The target, a Mor transcription activator domain-containing protein from Burkholderiales: MVKNTKRNDFVLDILSRVQDALAAAKVELPAELTTELVKGVEADIRAEWGGDRVFIARSRGEDHSNRNSRIVRDYLAGERVKLLSRRYELSGRQVLRIIKSPSKR

The starting design, a 64-residue minibinder: MGARMYRRIGRLTRRTLEKHLGSPADVRAVHRDIMSRVGASIVRENRRLDRERHAAAGLPPPPQ

Predicted starting complex, target first:
């Protein structure tokens, strides 16, 4: 196909995960819910992916002295929670809390 | 990469589920499972991008 296939593969992977979760749900889900959610998630991913922020992780590690910002960055770059726990001297539970906790801003 | 997208998906997903499901407990359970799976995909994509960065710099791949 074309070079866009790699971005499309990630988008489709996310959407497949959402669909799998909906199919695994133990509650009745209206078919309209599934359609609306999948289309909305796709639109948000494509807006963010096409916008700008994929590229930012490359650059400025030293500018961010906040430990939690570094932990989130390291996690999103592929570091395992166990390694982050040891490196930053935090429990695994605390590391998970940090990476799940969005900036208030 | 990924934290902002994760948060936006979380908000959209929760609001859409609340619109169609009457039980807050059902919303929480389905939302949690969705976000766990979405998070795993983001981690995997970040590992792929990190491998590309190391290869471009001539470095060995990072440990898993």
């Amino acid at each position: 196909m074309v070079k866009n296939t790699k971005r499309n593969d990630f988008v489709l992977d996310i959407l497949s995960r959402v669909q799998d979760a909906l199919a695994a749900a133990k509650v009745e889900l209206p078919a309209e819910l599934t359609t609306e959610l999948v289309k909305g998630v796709e639109a948000d991913i494509r807006a963010e992916w096409g916008g700008d922020r994929v590229f930012i992780a490359r650059s400025r590690g030293e500018d961010h002295s906040n430990r939690n910002s570094r932990i989130v960055r390291d996690y999103l770059a592929g570091e395992r929670v166990k390694l982050l726990s040891r490196r930053y001297e935090l429990s695994g539970r605390q590391v998970l809390r940090i990476i799940k906790s969005p900036s208030k801003r | 990469m990924g934290a902002r997208m994760y948060r936006r998906i979380g908000r959209l997903t929760r609001r859409t589920l609340e619109k169609h499901l009457g039980s807050p407990a059902d919303v929480r359970a389905v939302h949690r499972d969705i976000m766990s799976r979405v998070g795993a995909s983001i981690v995997r994509e970040n590992r792929r991008l990190d491998r590309e960065r190391h290869a471009a710099a001539g470095l060995p791949p990072p440990p898993q």

The site was mostly helical. It combined nonpolar target residues, including Phe10, Ile14, Leu33, Leu37, Val41 and Ile45, with charged ones, including Asp13, Arg17, Glu36, Asp44 and Glu48. The binder's first helix lay mainly along target residues 32 to 48, and its second along target residues 10 to 27. All structures and binding outcomes here were predicted by computation, and none came from an experiment.

## Design 1: position 41

Changing binder serine 41 to alanine gave a predicted gain. The serine, on the second helix, had hydrogen-bonded to target Asp13. Alanine instead rested against target Ile14 and Arg17, and binder Arg37 gained a backbone hydrogen bond to Arg17. A small, nonpolar, helix-favoring residue probably suited this spot better than a hydroxyl. This became the working design.

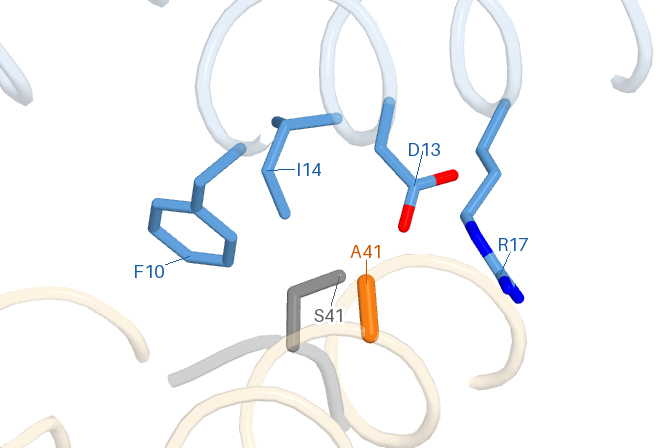
Serine 41 (gray) to alanine (orange), with target Phe10, Asp13, Ile14 and Arg17 in blue. Only one of the repeated predictions is pictured each time, with dashes for its possible hydrogen bonds; the discussion ignores those that don't recur across predictions.

## Design 2: positions 30 and 33

Valine 30 to tyrosine, with aspartate 33 to leucine, came out far behind in the prediction. On the second helix, Val30 had only grazed target Leu22, Ala25 and Val27, and Asp33 had brushed Ala21. The variant could not be placed reliably on the target. The tyrosine may have been too bulky, but neither change was tested alone.

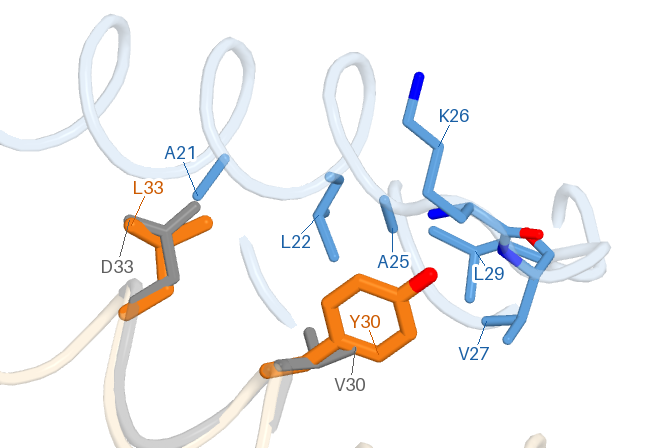
Valine 30 to tyrosine and aspartate 33 to leucine, overlaid on the earlier pose near target Ala21, Leu22, Ala25 and Val27.

## Design 3: position 20

Histidine 20 to tyrosine left the prediction about level. At this first-helix position, both rings lay against target Glu32 and Leu33 and hydrogen-bonded to Glu36. Tyrosine also reached target Pro30 as the binder shifted. It apparently did much the same job, and the working design kept histidine.

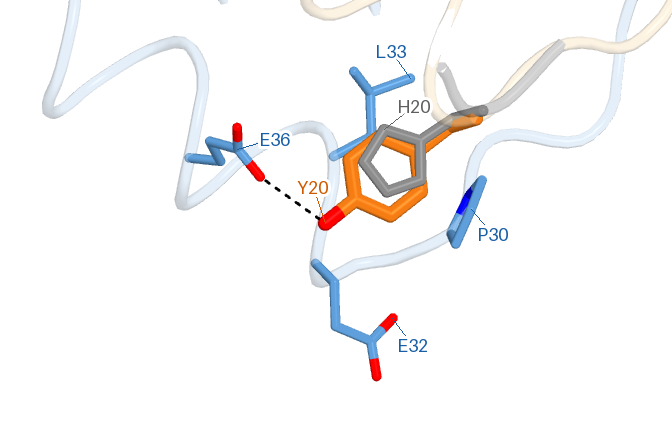
Histidine 20 to tyrosine near target Pro30, Glu32, Leu33 and Glu36, with the old binder overlaid on the new pose.

## Design 4: position 13

Threonine 13 to tryptophan was predicted to destabilize the complex. The first-helix threonine had touched target Leu37, whereas tryptophan reached Val18, Leu22, Leu29 and Leu33. The binder moved and gained contacts near its N-terminus, but its Met5 and Ile9 lost target Ile45, and its Arg8 lost the salt bridge to Glu48. Accommodating the large ring seemed to cost more than it returned.

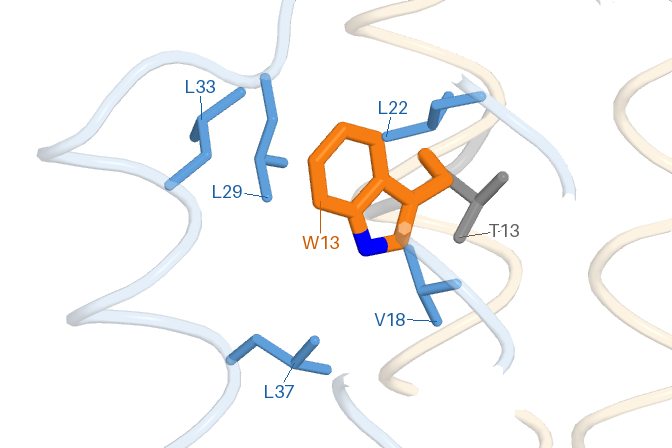
Threonine 13 to tryptophan near target Val18, Leu22, Leu29, Leu33 and Leu37, with the old binder overlaid on the new pose.

## Design 5: positions 11 and 37

Arginine 11 to lysine, together with arginine 37 to methionine, produced a large predicted loss. Position 11 made no lasting target contact with either residue. Binder Arg37 had lain against target Arg17 and Ala21, with a backbone hydrogen bond to Arg17. In a shifted pose, methionine kept only the packing against Arg17, although binder Ile34 picked up target Val18. The contacts made position 37 the likelier cause, without proving it.

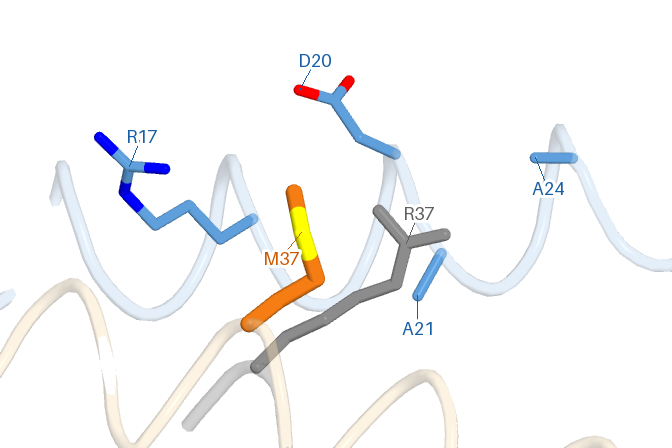
Arginine 37 to methionine, with target Arg17, Asp20, Ala21 and Ala24.

## Design 6: positions 4 and 9

Arginine 4 to lysine and isoleucine 9 to histidine were together expected to hurt badly. On the first helix, Arg4 had formed a salt bridge with target Glu48, and Ile9 had sat against Val41 and Ile45. No dependable pose emerged for the variant. A polar ring would plausibly fit that nonpolar patch poorly, though the lysine could also have contributed.

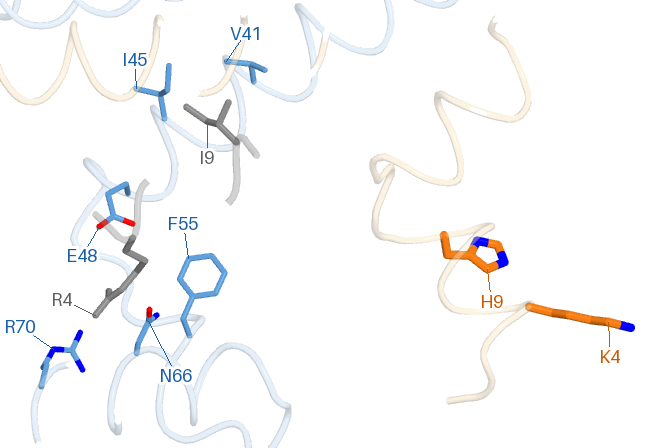
Arginine 4 to lysine and isoleucine 9 to histidine, overlaid on the earlier pose near target Val41, Ile45 and Glu48.

## Design 7: position 20

Histidine 20 to leucine brought a large predicted loss. Leucine touched target Leu29, Pro30 and Leu33, but its side chain could not hydrogen-bond to Glu36. The binder shifted, gaining some nonpolar contacts while its Arg8 lost the bridge to target Glu48, its Ile9 left Ile45 and its Thr16 left Glu36. Since tyrosine had been tolerated, a ring able to donate a hydrogen bond probably helped to position this helix.

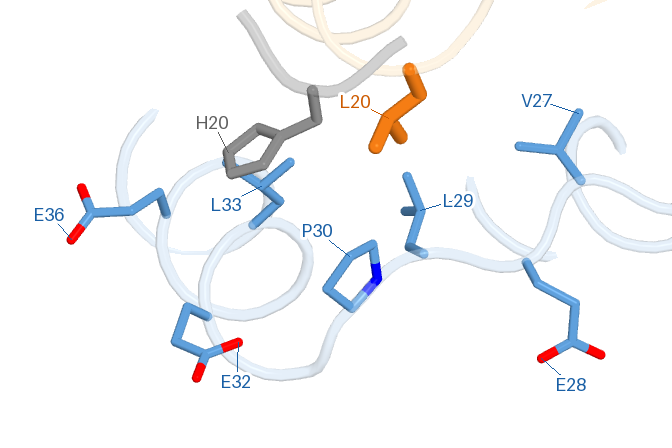
Histidine 20 to leucine, with target Leu29, Pro30, Glu32, Leu33 and Glu36.

## Design 8: position 7

Arginine 7 to serine made no real difference to the prediction. The first-helix arginine had no consistent partner on the target, so there was probably little to lose. Serine touched target Pro102, outside the main site, with no evident benefit, and was not kept.

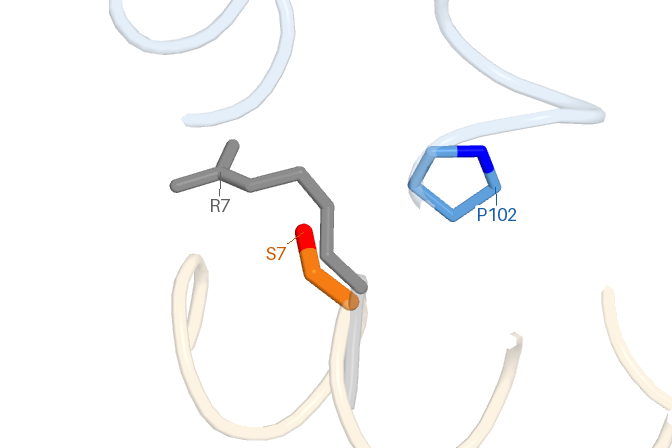
Arginine 7 to serine near target Pro102, with the old binder overlaid on the new pose.

## Design 9: position 8

Arginine 8 to methionine was expected neither to help nor to hurt. Salt bridges to target Asp44 and Glu48 gave way to packing against Asp44, Ile45 and Trp49. As the pose adjusted, binder Arg4 also met Trp49, and binder Met5 lost Ile45. New packing may have offset the lost charge pairs. The working design retained arginine.

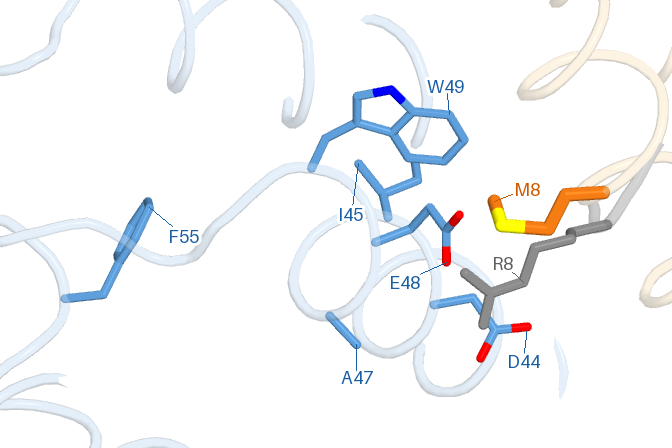
Arginine 8 to methionine, with target Asp44, Ile45, Glu48 and Trp49.

## Design 10: position 37

Arginine 37 to histidine was predicted to destabilize the complex severely. The variant had no trustworthy pose, so its contacts could not be read. Histidine is shorter, stiffer and mostly uncharged, and perhaps could not reproduce the way arginine lay across target Arg17 and Ala21.

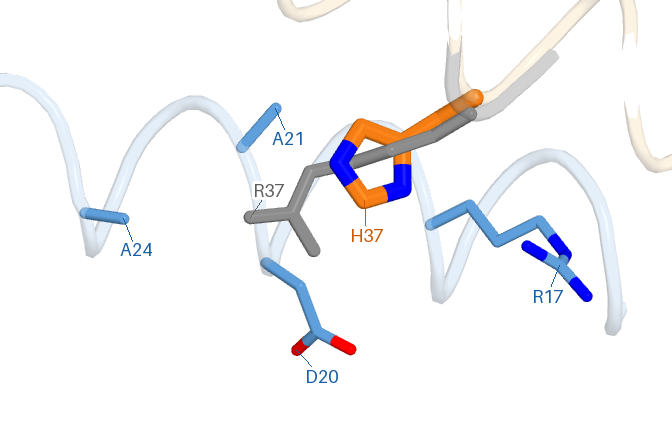
Arginine 37 to histidine, with target Arg17, Asp20, Ala21 and Ala24.

## Design 11: positions 9 and 44

Isoleucine 9 to leucine, with arginine 44 to tyrosine, came out about even in the prediction. In a shifted pose, leucine kept contact with target Val41 and Ile45 and added Asp44, consistent with that patch accepting a similar aliphatic residue. On the second helix, tyrosine removed a positive charge near target Arg17 but found no stable partner. Neither change was carried forward.

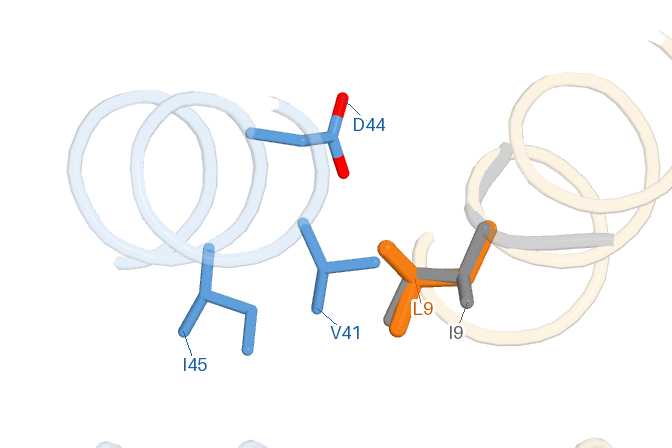
Isoleucine 9 to leucine near target Val41, Asp44 and Ile45, with the old binder overlaid on the new pose.

## Design 12: position 11

Arginine 11 to lysine, on its own, left predicted binding essentially unchanged and was not kept. Neither side chain engaged the target steadily from this first-helix position. That strengthened the inference that methionine 37 had caused the loss in design 5.

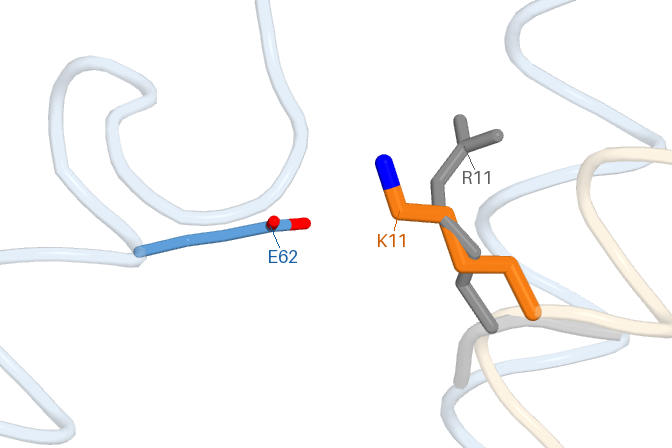
Arginine 11 to lysine, with target Glu62.

## Design 13: positions 33 and 52

Aspartate 33 to phenylalanine, paired with glutamate 52 to histidine, fell far behind in the prediction. These second-helix residues had only brushed target Ala21 and Lys6, respectively, and the variant could not be positioned reliably. Such light contacts did not explain the loss. Design 2 had also made position 33 hydrophobic, a suggestive parallel, but each design included another change.

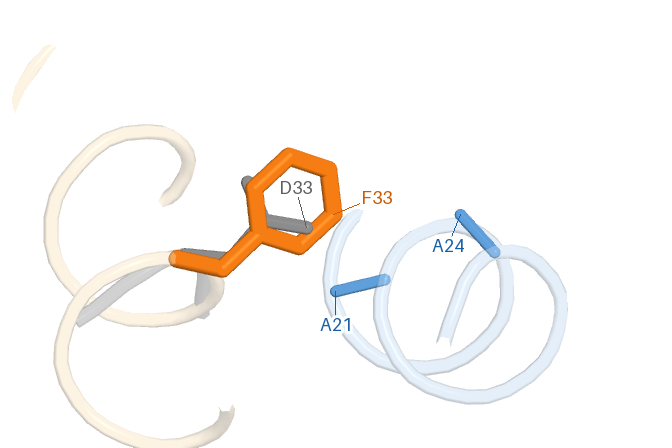
Aspartate 33 to phenylalanine, overlaid on the earlier pose near target Ala21 and Ala24.

## Design 14: position 37

Arginine 37 to glutamate gave a predicted loss. Glutamate formed a salt bridge with target Arg17, but the backbone hydrogen bond and the Ala21 contact disappeared. The pose moved, and binder Val38 lost target Ile14. An attractive charge pair apparently could not repay the disturbed fit, though this loss was smaller than with histidine.

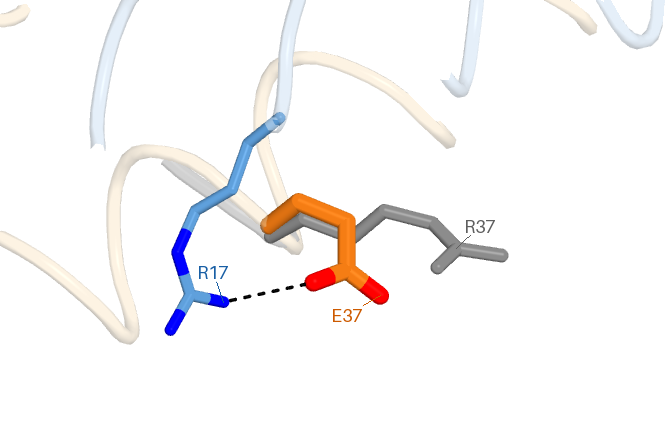
Arginine 37 to glutamate near target Arg17, with the old binder overlaid on the new pose.

## Design 15: position 13

Threonine 13 to methionine was expected to hurt greatly. Threonine had rested on target Leu37, while the variant yielded no reliable arrangement. Taken with the tryptophan result, this suggested that the position had little room for a larger side chain, even a flexible one.

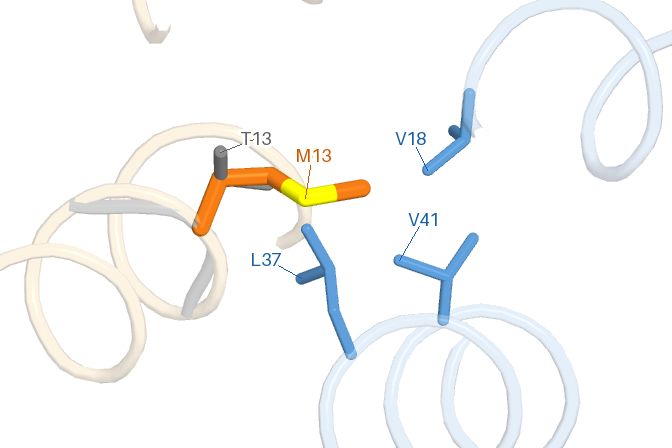
Threonine 13 to methionine, overlaid on the earlier pose near target Val18, Leu37 and Val41.

## Design 16: positions 12 and 20

Leucine 12 to asparagine, combined with histidine 20 to tyrosine, came out ahead in the prediction. The first-helix leucine had touched target Gly40 and Val41, whereas asparagine hydrogen-bonded to Asp44. Tyrosine preserved histidine's contacts, including the bond to target Glu36. The binder resettled, with its Leu17 reaching target Leu37 and its Ile9 trading Ile45 for Asp44, while its Arg8 lost the salt bridge to Asp44.

Because tyrosine alone had been neutral, the gain probably depended on asparagine, either by itself or in concert with tyrosine. Both changes entered the working design.

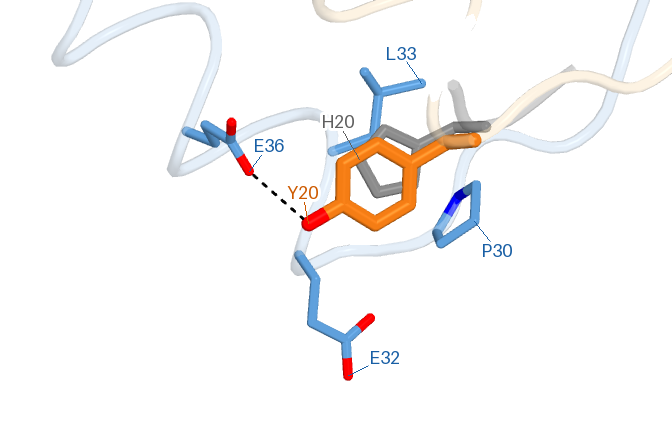
Histidine 20 to tyrosine, with target Pro30, Glu32, Leu33 and Glu36.

## Design 17: positions 30 and 44

Valine 30 to isoleucine, with arginine 44 to lysine, was predicted to stabilize the complex. Where valine had made only glancing contacts, the slightly longer isoleucine settled against target Ala25. Lysine remained near the like charge of target Arg17, as arginine had, but also formed a salt bridge with Asp13. Either change could have supplied the gain, and both were kept.

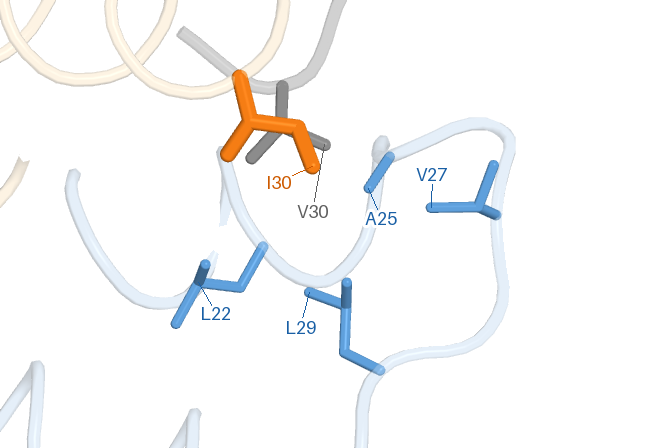
Valine 30 to isoleucine, with target Leu22, Ala25, Val27 and Leu29.

## What the predictions favored

Design 17 was the best overall, far ahead of the start in the prediction. It carried the new residues Asn12, Tyr20, Ile30, Ala41 and Lys44.

Its sequence: MGARMYRRIGRNTRRTLEKYLGSPADVRAIHRDIMSRVGAAIVKENRRLDRERHAAAGLPPPPQ

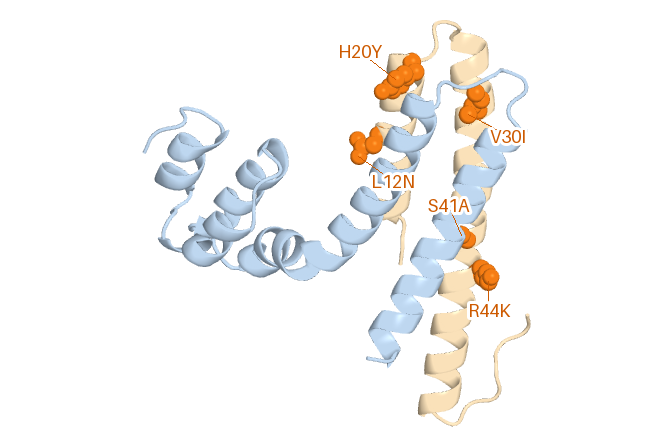
The final complex, with the target pale blue, the binder pale orange and the side chains changed from the start as orange spheres.

The predictions favored closely fitted nonpolar packing supported by polar contacts. On the binder's first helix, Met5, an aliphatic residue at 9, a compact Thr13 and Leu17 covered target Phe10, Leu33, Leu37, Val41 and Ile45. The target's acidic residues were met by Asn12 at Asp44, and by Lys19 and a hydrogen-bonding ring at position 20 at Glu36. Position 8 accepted either arginine's salt bridges or methionine's packing.

On the second helix, the predictions preferred arginine at 37 and alanine at 41, both against target Arg17, with binder Val38 and Ile42 covering target Ile14 and Phe10. Isoleucine at 30 and lysine at 44 were favored as a pair.

The changes to avoid, by these predictions, were larger side chains at 13, leucine at 20 and replacement of Arg37, even by a residue offering a new salt bridge. Histidine at 9, tyrosine at 30 and large hydrophobic residues at 33 also warranted caution, although each had appeared only alongside another change.